# Mutations in a minibinder against a bacterial ferredoxin

An isoleucine on a helix of a bacterial ferredoxin marks the middle of this binding site, among prolines and alanines, with acidic residues toward the edges. The binder is a 93-residue minibinder.

Target sequence: MSKVTTTESKSEAVRKDGHTITVDLDKCISAGPCSIAAPLTFLLRDSDGKAIISDPDGDTLDAVMEAARSCPVLAIIIKDKTGKQLFP

Starting binder: GVESAILRGNYAKLVFDSEHSLEARIEPVRRGARVDGYLVRLPESSRLGPRAIRFKSKKRARQFLRNLARSNSSLAFIERVFRLRPASLNYHQ

Predicted structure:
């Protein structure tokens, strides 16, 4: 089971395919595009509208990459299973 | 982005301009007497065909429709989101 760690400053999880998703919660994130592109993976938190990870395996990797690319402040970081940063 | 939207129960119509709109509907996924999730579904007549996104709850499906209606996202972006999903199979017999 993929675990999600959400703190004041980040929401992070490792997908079953080995990719790591990290959301930098300190940056201003445009919650609309990422929650539309990967709507099972990201959930808009009611208190501030920021995107946190709900189900890191809910969407395809392509959808997660699209969500990351759609963030204008580059708050979503994607790494592959070797630790290489794929985005940004 | 979305110029205007109609949200009505389990239905949404998003208008992008005079020539472009998108319709979506929430439909339950039934397994016998139980509901096993909720689809936000494009109609069969849509440009993409019967694409859908399955949510575990009606609340999440409705939240998604609201997010679409409030977004600055283009029609092309939203259509790509649905295209990245497998086509719905055997939703109802």
């Amino acid at each position: 089971m993929s675990k999600v760690t959400t703190t004041e400053s980040k929401s992070e999880a490792v997908r079953k395919d080995g990719h790591t998703i990290t959301v930098d919660l300190d940056k201003c994130i445009s919650a609309g595009p990422c929650s539309i592109a990967a709507p099972l993976t990201f959930l808009l938190r009611d208190s501030d509208g920021k995107a946190i990870i709900s189900d890191p395996d809910g969407d395809t990797l392509d959808a997660v990459m699209e969500a990351a690319r759609s963030c204008p402040v580059l708050a979503i970081i994607i790494k592959d299973k070797t630790g290489k940063q794929l985005f940004p | 982005g979305v110029e205007s939207a109609i949200l009505r129960g389990n239905y949404a119509k998003l208008v992008f301009d005079s020539e472009h709109s998108l319709e979506a509907r929430i439909e339950p996924v039934r397994r016998g007497a139980r509901v096993d999730g909720y689809l936000v579904r494009l109609p069969e007549s849509s440009r993409l065909g019967p694409r859908a996104i399955r949510f575990k709850s009606k609340k999440r499906a409705r939240q998604f429709l609201r997010n679409l209606a409030r977004s600055n996202s283009s029609l092309a972006f939203i259509e790509r989101v649905f295209r990245l999903r497998p086509a719905s199979l055997n939703y109802h017999q």

All structures and binding effects here are computed estimates that no experiment has tested.

At the start, binder I53 and F55 lie on a strand against target P39. The binder's first helix brings F64 and L68 to target I36, and its second adds F77 and V81. Each variant is built on the running best, initially the starting binder. Mutations always refer to the binder.

## L68I/F77L/R85E

Judged against the running best, the L68I/F77L/R85E variant's predicted hold on the target is looser. Originally, L68 and F77 rest on target I36, while R85 forms a salt bridge with target D59. The variant has no reliable pose, so explanations are tentative: leucine covers less surface than phenylalanine, and glutamate could repel that aspartate.

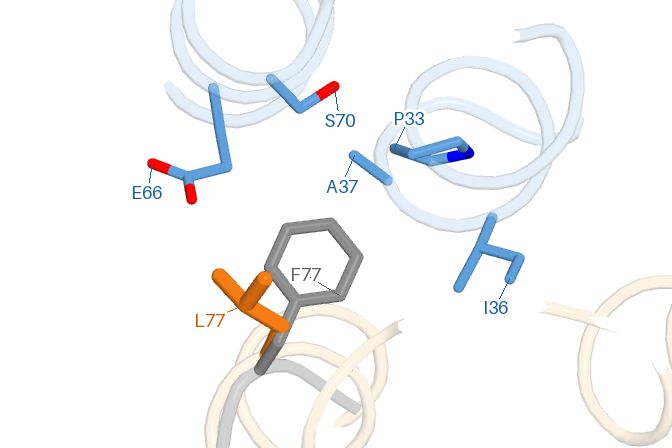
F77L is overlaid on the earlier pose near target P33, I36 and A37, with the old side chain gray, the new one orange and target residues blue. Here and below, any dashes link polar atoms that lie close in one sampled model; the text goes by what most predictions agree on, which may be fewer bonds.

## R60V/I78L

What R60V/I78L does to predicted binding is weaken it. R60 hydrogen-bonds to the backbone of target P39 and leans on target L43, whereas I78 has no lasting contact. Valine's side chain cannot make that bond, a possible cause, though the model settles on no placement to confirm it.

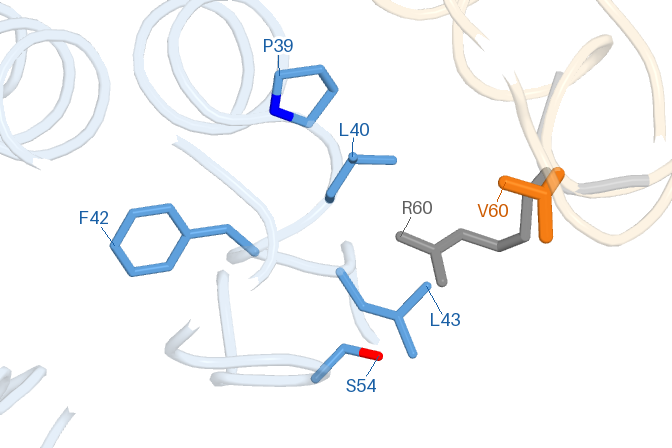
R60V is superimposed on the earlier pose beside target P39 and L43.

## F77I/R85D

Set F77I/R85D against the running best, and the variant is expected to bind more weakly. Its position on the target is uncertain. Isoleucine probably cannot span the surface F77 covers, from target P33 to S70, and aspartate would face target D59 with a like charge.

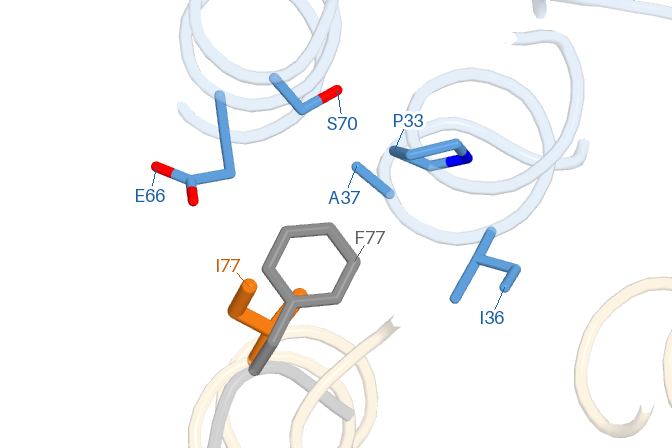
F77I is shown on the earlier pose among target P33, I36 and S70.

## F55W/R85Q

F55W/R85Q is worth a look, because it impairs modeled binding. No dependable complex emerges. Tryptophan may be too bulky where F55 meets target P39 and L40, and neutral glutamine cannot keep the salt bridge to target D59. Either could be responsible.

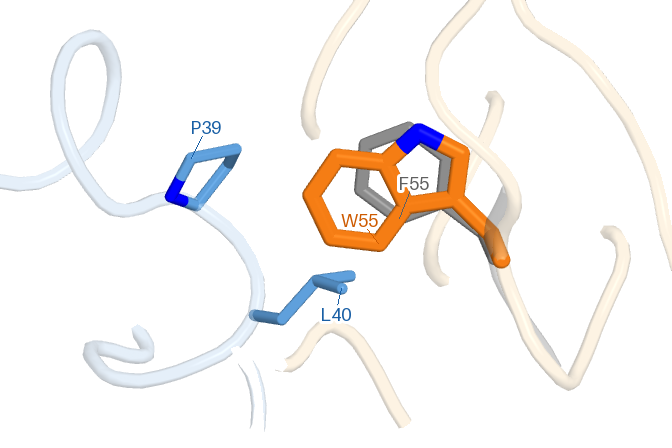
F55W is placed on the earlier pose next to target P39 and L40.

## R60M/R80E/R85M

The R60M/R80E/R85M variant has a looser computed grip than the running best, and its pose is unresolved. The original arginines bond to the target's P39 backbone, E66 and D59, respectively. Methionine is a poor substitute for these polar groups, and E80 would put a negative charge beside target E66.

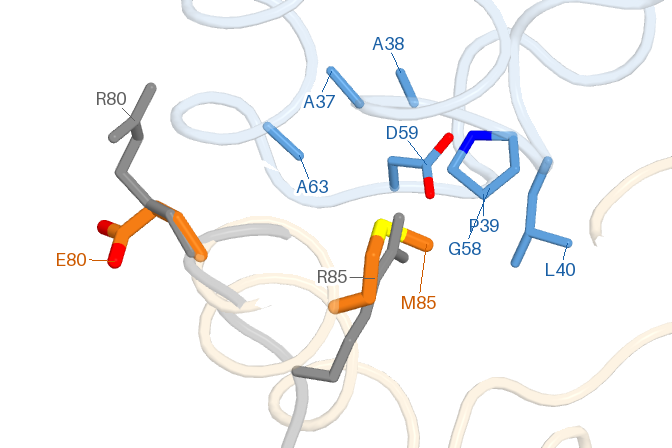
R85M and R80E are overlaid on the earlier pose, with target A37, P39 and D59 drawn.

## Q63R/V81F

The predicted effect of Q63R/V81F is to weaken binding. Q63 only grazes target L43, L44 and D46, while V81 nestles against target I36 and A37. A phenyl ring might crowd the latter spot, but without a trustworthy pose the two mutations cannot be told apart.

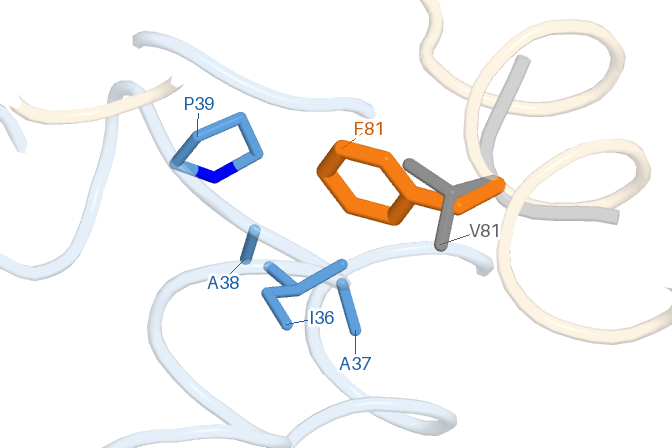
V81F is superimposed on the earlier pose beside target I36 and A37.

## F64H/F77V

Between F64H/F77V and the running best, the variant is the weaker binder in the model. Both phenylalanines lie on target I36, and F64 also reaches target P39. A polar histidine and a small valine plausibly leave this nonpolar patch poorly covered, though the new arrangement is unclear.

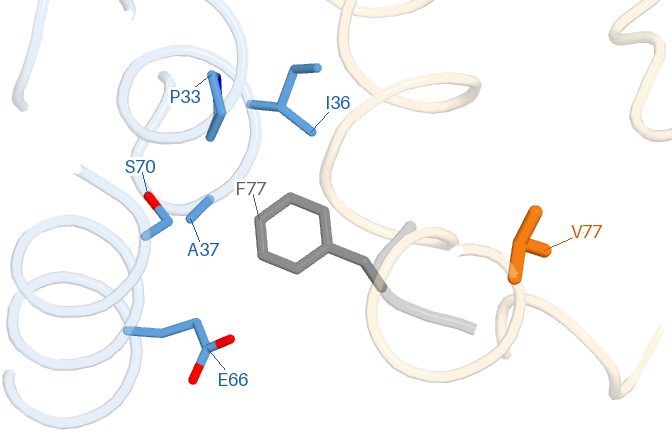
F77V is shown on the earlier pose near target P33, I36 and A37.

## L84S/R85D

L84S/R85D impairs predicted binding and yields no convincing pose. Serine offers little to replace L84's nonpolar contact with target A63. Aspartate cannot reproduce R85's hydrogen bond to the backbone of target A37, and it may repel target D59.

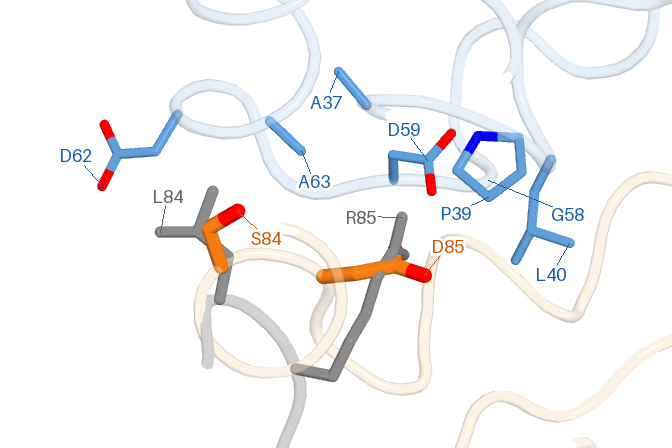
R85D and L84S are placed on the earlier pose near target A37, D59 and A63.

## S73W/R85Y

Judged against the running best, the S73W/R85Y variant's modeled hold is neither firmer nor looser. Where S73 brushes target P33 and I36, tryptophan lies against both and reaches target G32. Y85 trades arginine's salt bridge and backbone bond for a hydrogen bond to target D59. The changes may offset each other or both be neutral, and the starting binder stays in place.

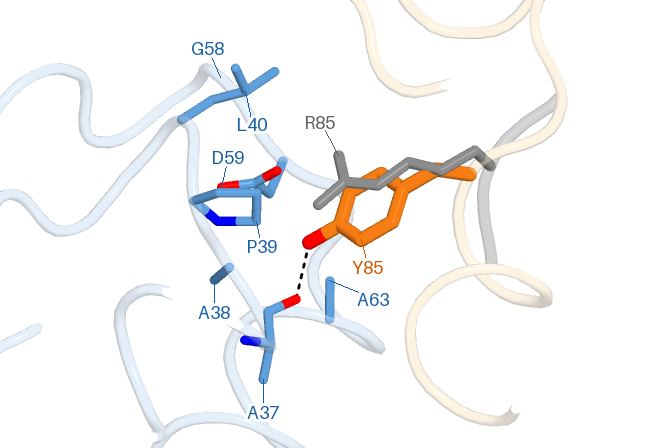
R85Y is shown with target A37, P39 and D59.

## F77Y

What F77Y does to computed binding is weaken it. The only addition is a hydroxyl on the ring that contacts target P33, I36, A37, E66 and S70, yet the pose becomes uncertain. This isolated change suggests that the spot tolerates extra polarity or length poorly.

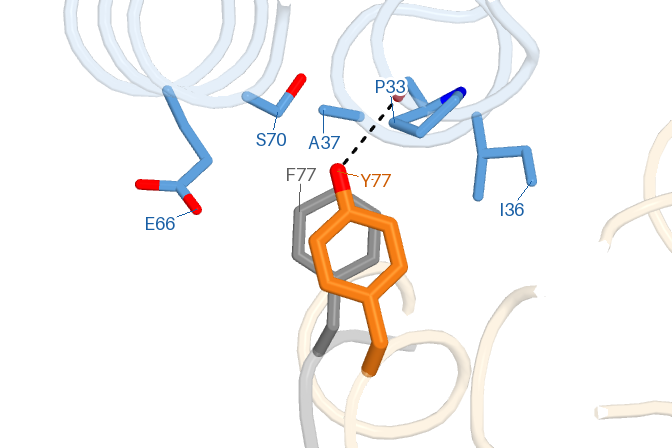
F77Y is shown among target P33, I36, A37, E66 and S70.

## R80Q/R85S

Compared with the running best, R80Q/R85S is predicted to bind more weakly. The model cannot place it with confidence. Both replacements are polar but uncharged, so the salt bridges to target E66 and D59 are no longer possible, and serine is probably too short to reach the aspartate at all.

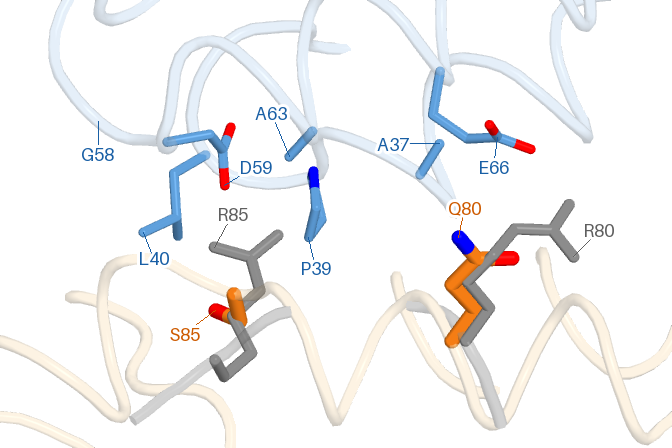
R85S and R80Q are overlaid on the earlier pose near target D59 and E66.

## S73V

S73V is worth a look, because it greatly improves predicted binding. Serine's glancing contact with target P33 and I36 gives way to valine packed against I36. Elsewhere, binder N67 gains a hydrogen bond to target S35, and F77 loses touch with target A37. A compact nonpolar group seems to suit this edge of the patch, since the tryptophan-containing variant brought no net gain. S73V becomes the running best.

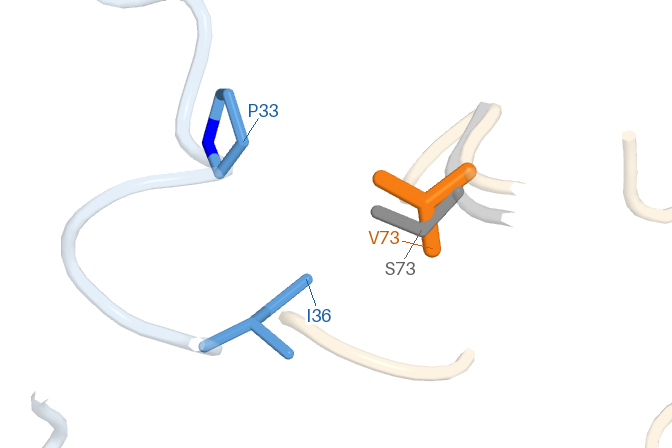
S73V is shown beside target P33 and I36.

## F77Y on the S73V background

With F77Y added, the computed hold is far looser than that of the running best. Tyrosine stays on target P33 and I36 and hydrogen-bonds to the P33 backbone, but loses contact with target S70. The new bond may not repay the cost of removing water from the hydroxyl or shifting the ring.

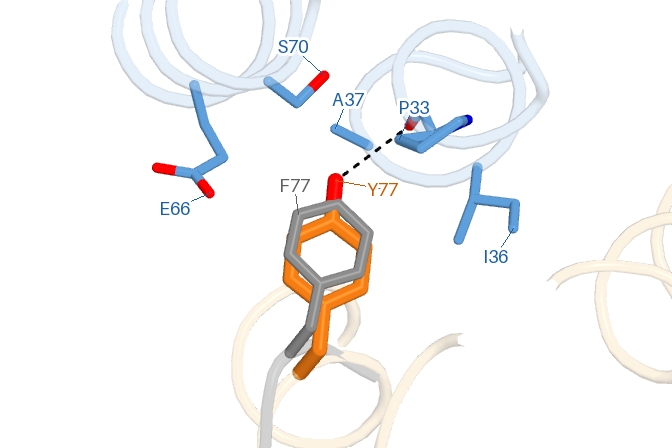
F77Y is shown with target P33, I36 and S70.

## Q63R/A69V/A87V

In the model, Q63R/A69V/A87V strengthens binding. Glutamine scarcely reaches the target, but R63 lies along target L43, hydrogen-bonds to the backbone of target L44 and forms a salt bridge with target D46. Binder S71 also gains packing and a backbone bond at target G32, while R60 loses its bond to target P39.

Neither new valine makes a steady target contact, so R63 is the likeliest contributor, though it is not tested alone. That would point to V81F as the trouble in Q63R/V81F. All three mutations are carried forward.

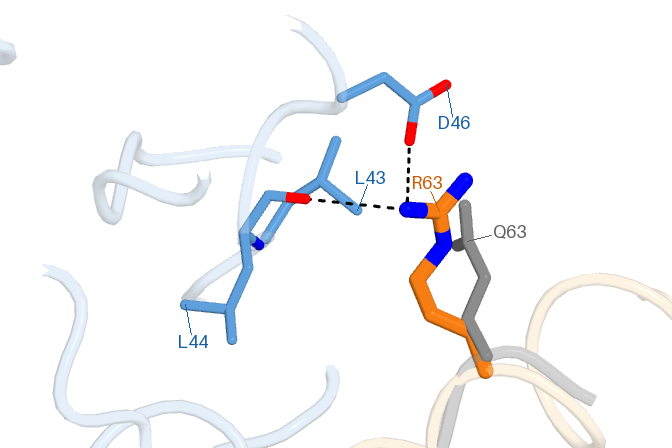
Q63R is shown with target L43, L44 and D46.

## R60M/S71Q/V81A

Set R60M/S71Q/V81A against the running best, and the variant is expected to bind far more weakly. M60 loses the hydrogen bond that R60 now makes to target S54. Q71 reaches target I36 but gives up the backbone bond to target G32, and A81 keeps target I36 while losing A37. Binder L84 picks up target T60 and D62, apparently too little to compensate. No single mutation can be blamed.

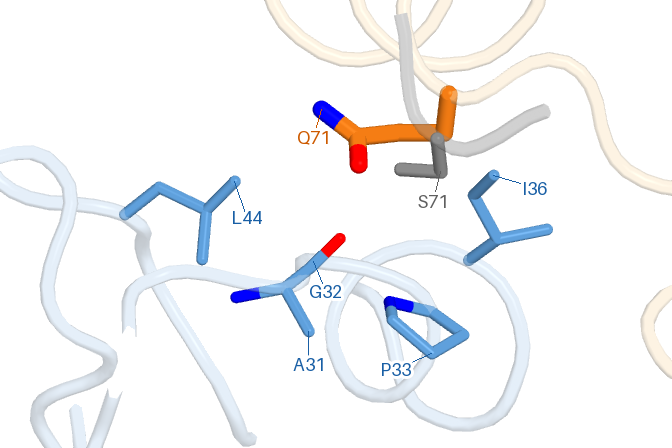
S71Q is shown near target G32, P33 and I36.

## N67L/F77L

N67L/F77L sharply impairs predicted binding, leaving no credible pose. Leucine at 67 cannot make asparagine's hydrogen bond to target S35. Leucine at 77 removes the broad ring over target P33, I36, A37 and S70. Both losses could matter.

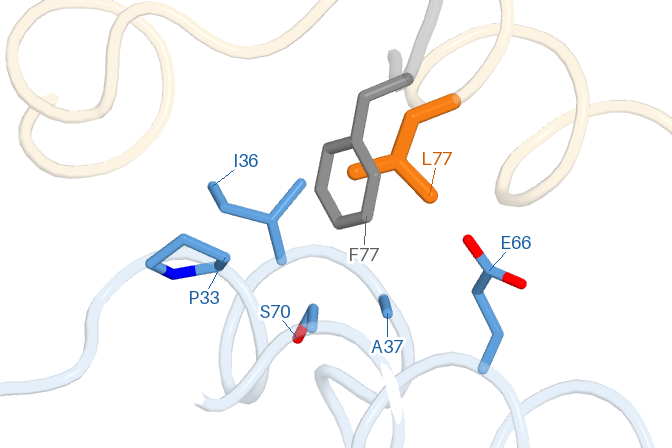
F77L is shown with target P33, I36, A37 and S70.

## R85Y

Judged against the running best, the R85Y variant's predicted hold is about the same. Arginine's salt bridge to target D59 and packing on target P39 give way to hydrogen bonds with D59 and the target A37 backbone, plus packing on target A63. Binder R60 and L84 also gain contacts. A positive charge therefore seems dispensable if the side chain can reach D59 and donate a hydrogen bond. The running best keeps R85.

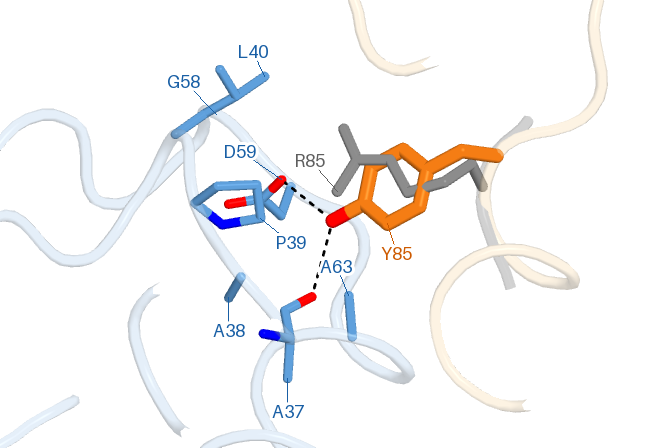
R85Y is shown among target A37, D59 and A63.

## R63F/L68W/R85M

What R63F/L68W/R85M does to modeled binding is weaken it greatly. The replacements cannot form the salt bridges to target D46 and D59, and tryptophan may overfill the space where L68 meets target I36. With the placement in doubt, these remain inferences.

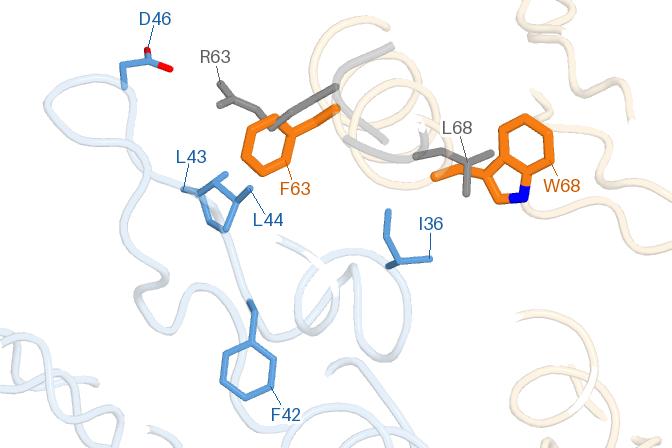
R63F and L68W are superimposed on the earlier pose near target I36, L43 and D46.

## L48V/F64M

Between L48V/F64M and the running best, the variant is predicted to bind more tightly. Position 48 has no steady target contact before or after, and M64 touches target I36 and P39 just as F64 does. Binder V73 gains packing on target I36 and R85 bonds to the target A37 backbone, while S71 loses its bond to target G32. Flexible methionine may let the surfaces settle together, but the contacts do not clearly explain the gain. Both mutations are kept.

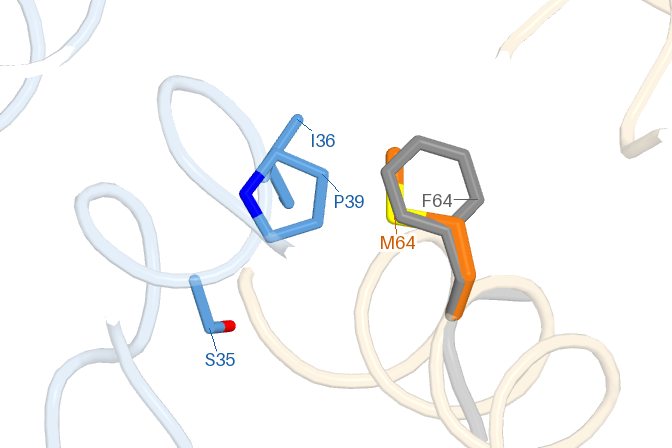
F64M is shown beside target S35, I36 and P39.

## The design with L48V/Q63R/F64M/A69V/S73V/A87V

This combination is the overall best. It is predicted to bind far better than the starting binder, with a confidently modeled interface.

Final binder: GVESAILRGNYAKLVFDSEHSLEARIEPVRRGARVDGYLVRLPESSRVGPRAIRFKSKKRARRMLRNLVRSNVSLAFIERVFRLRPVSLNYHQ

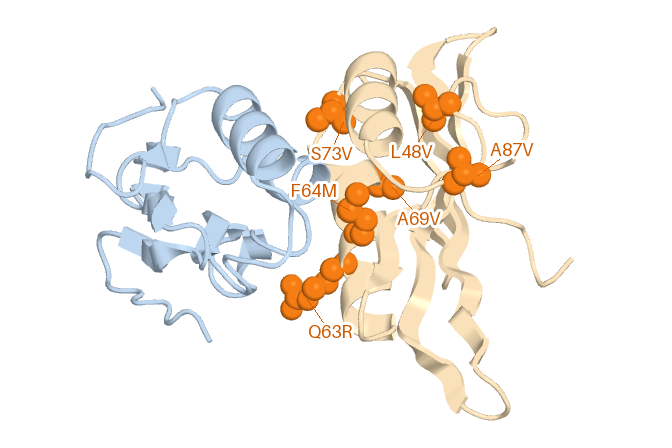
The final complex shows the target in pale blue and the binder in pale orange, with side chains that differ from the start as orange spheres.

## What this target wants from a binder

The predictions favor a close nonpolar fit around target I36, supplied by binder M64, L68, V73, F77 and V81, with I53 and F55 covering target P39. The clearest single gain comes from valine at 73. Position 77 favors phenylalanine: tyrosine alone lowers predicted binding, as does every combination containing leucine, isoleucine or valine there.

Around this core, the models favor arginines facing the target's acids: R63 with D46, R80 with E66 and R85 with D59. Tyrosine serves about equally well at 85, and R80 carries a possible cost in sitting near target R69. Binder N67 and R70 add hydrogen bonds to target S35 and the S30 backbone, while S71 rests on target G32.

The predictions argue against acidic residues at 80 or 85, larger aromatic rings at 55, 68 or 81, and nonpolar replacements for the polar contacts at 63, 67 and 85. These cautions come from combined mutations, so they are less certain than the lessons at 73 and 77.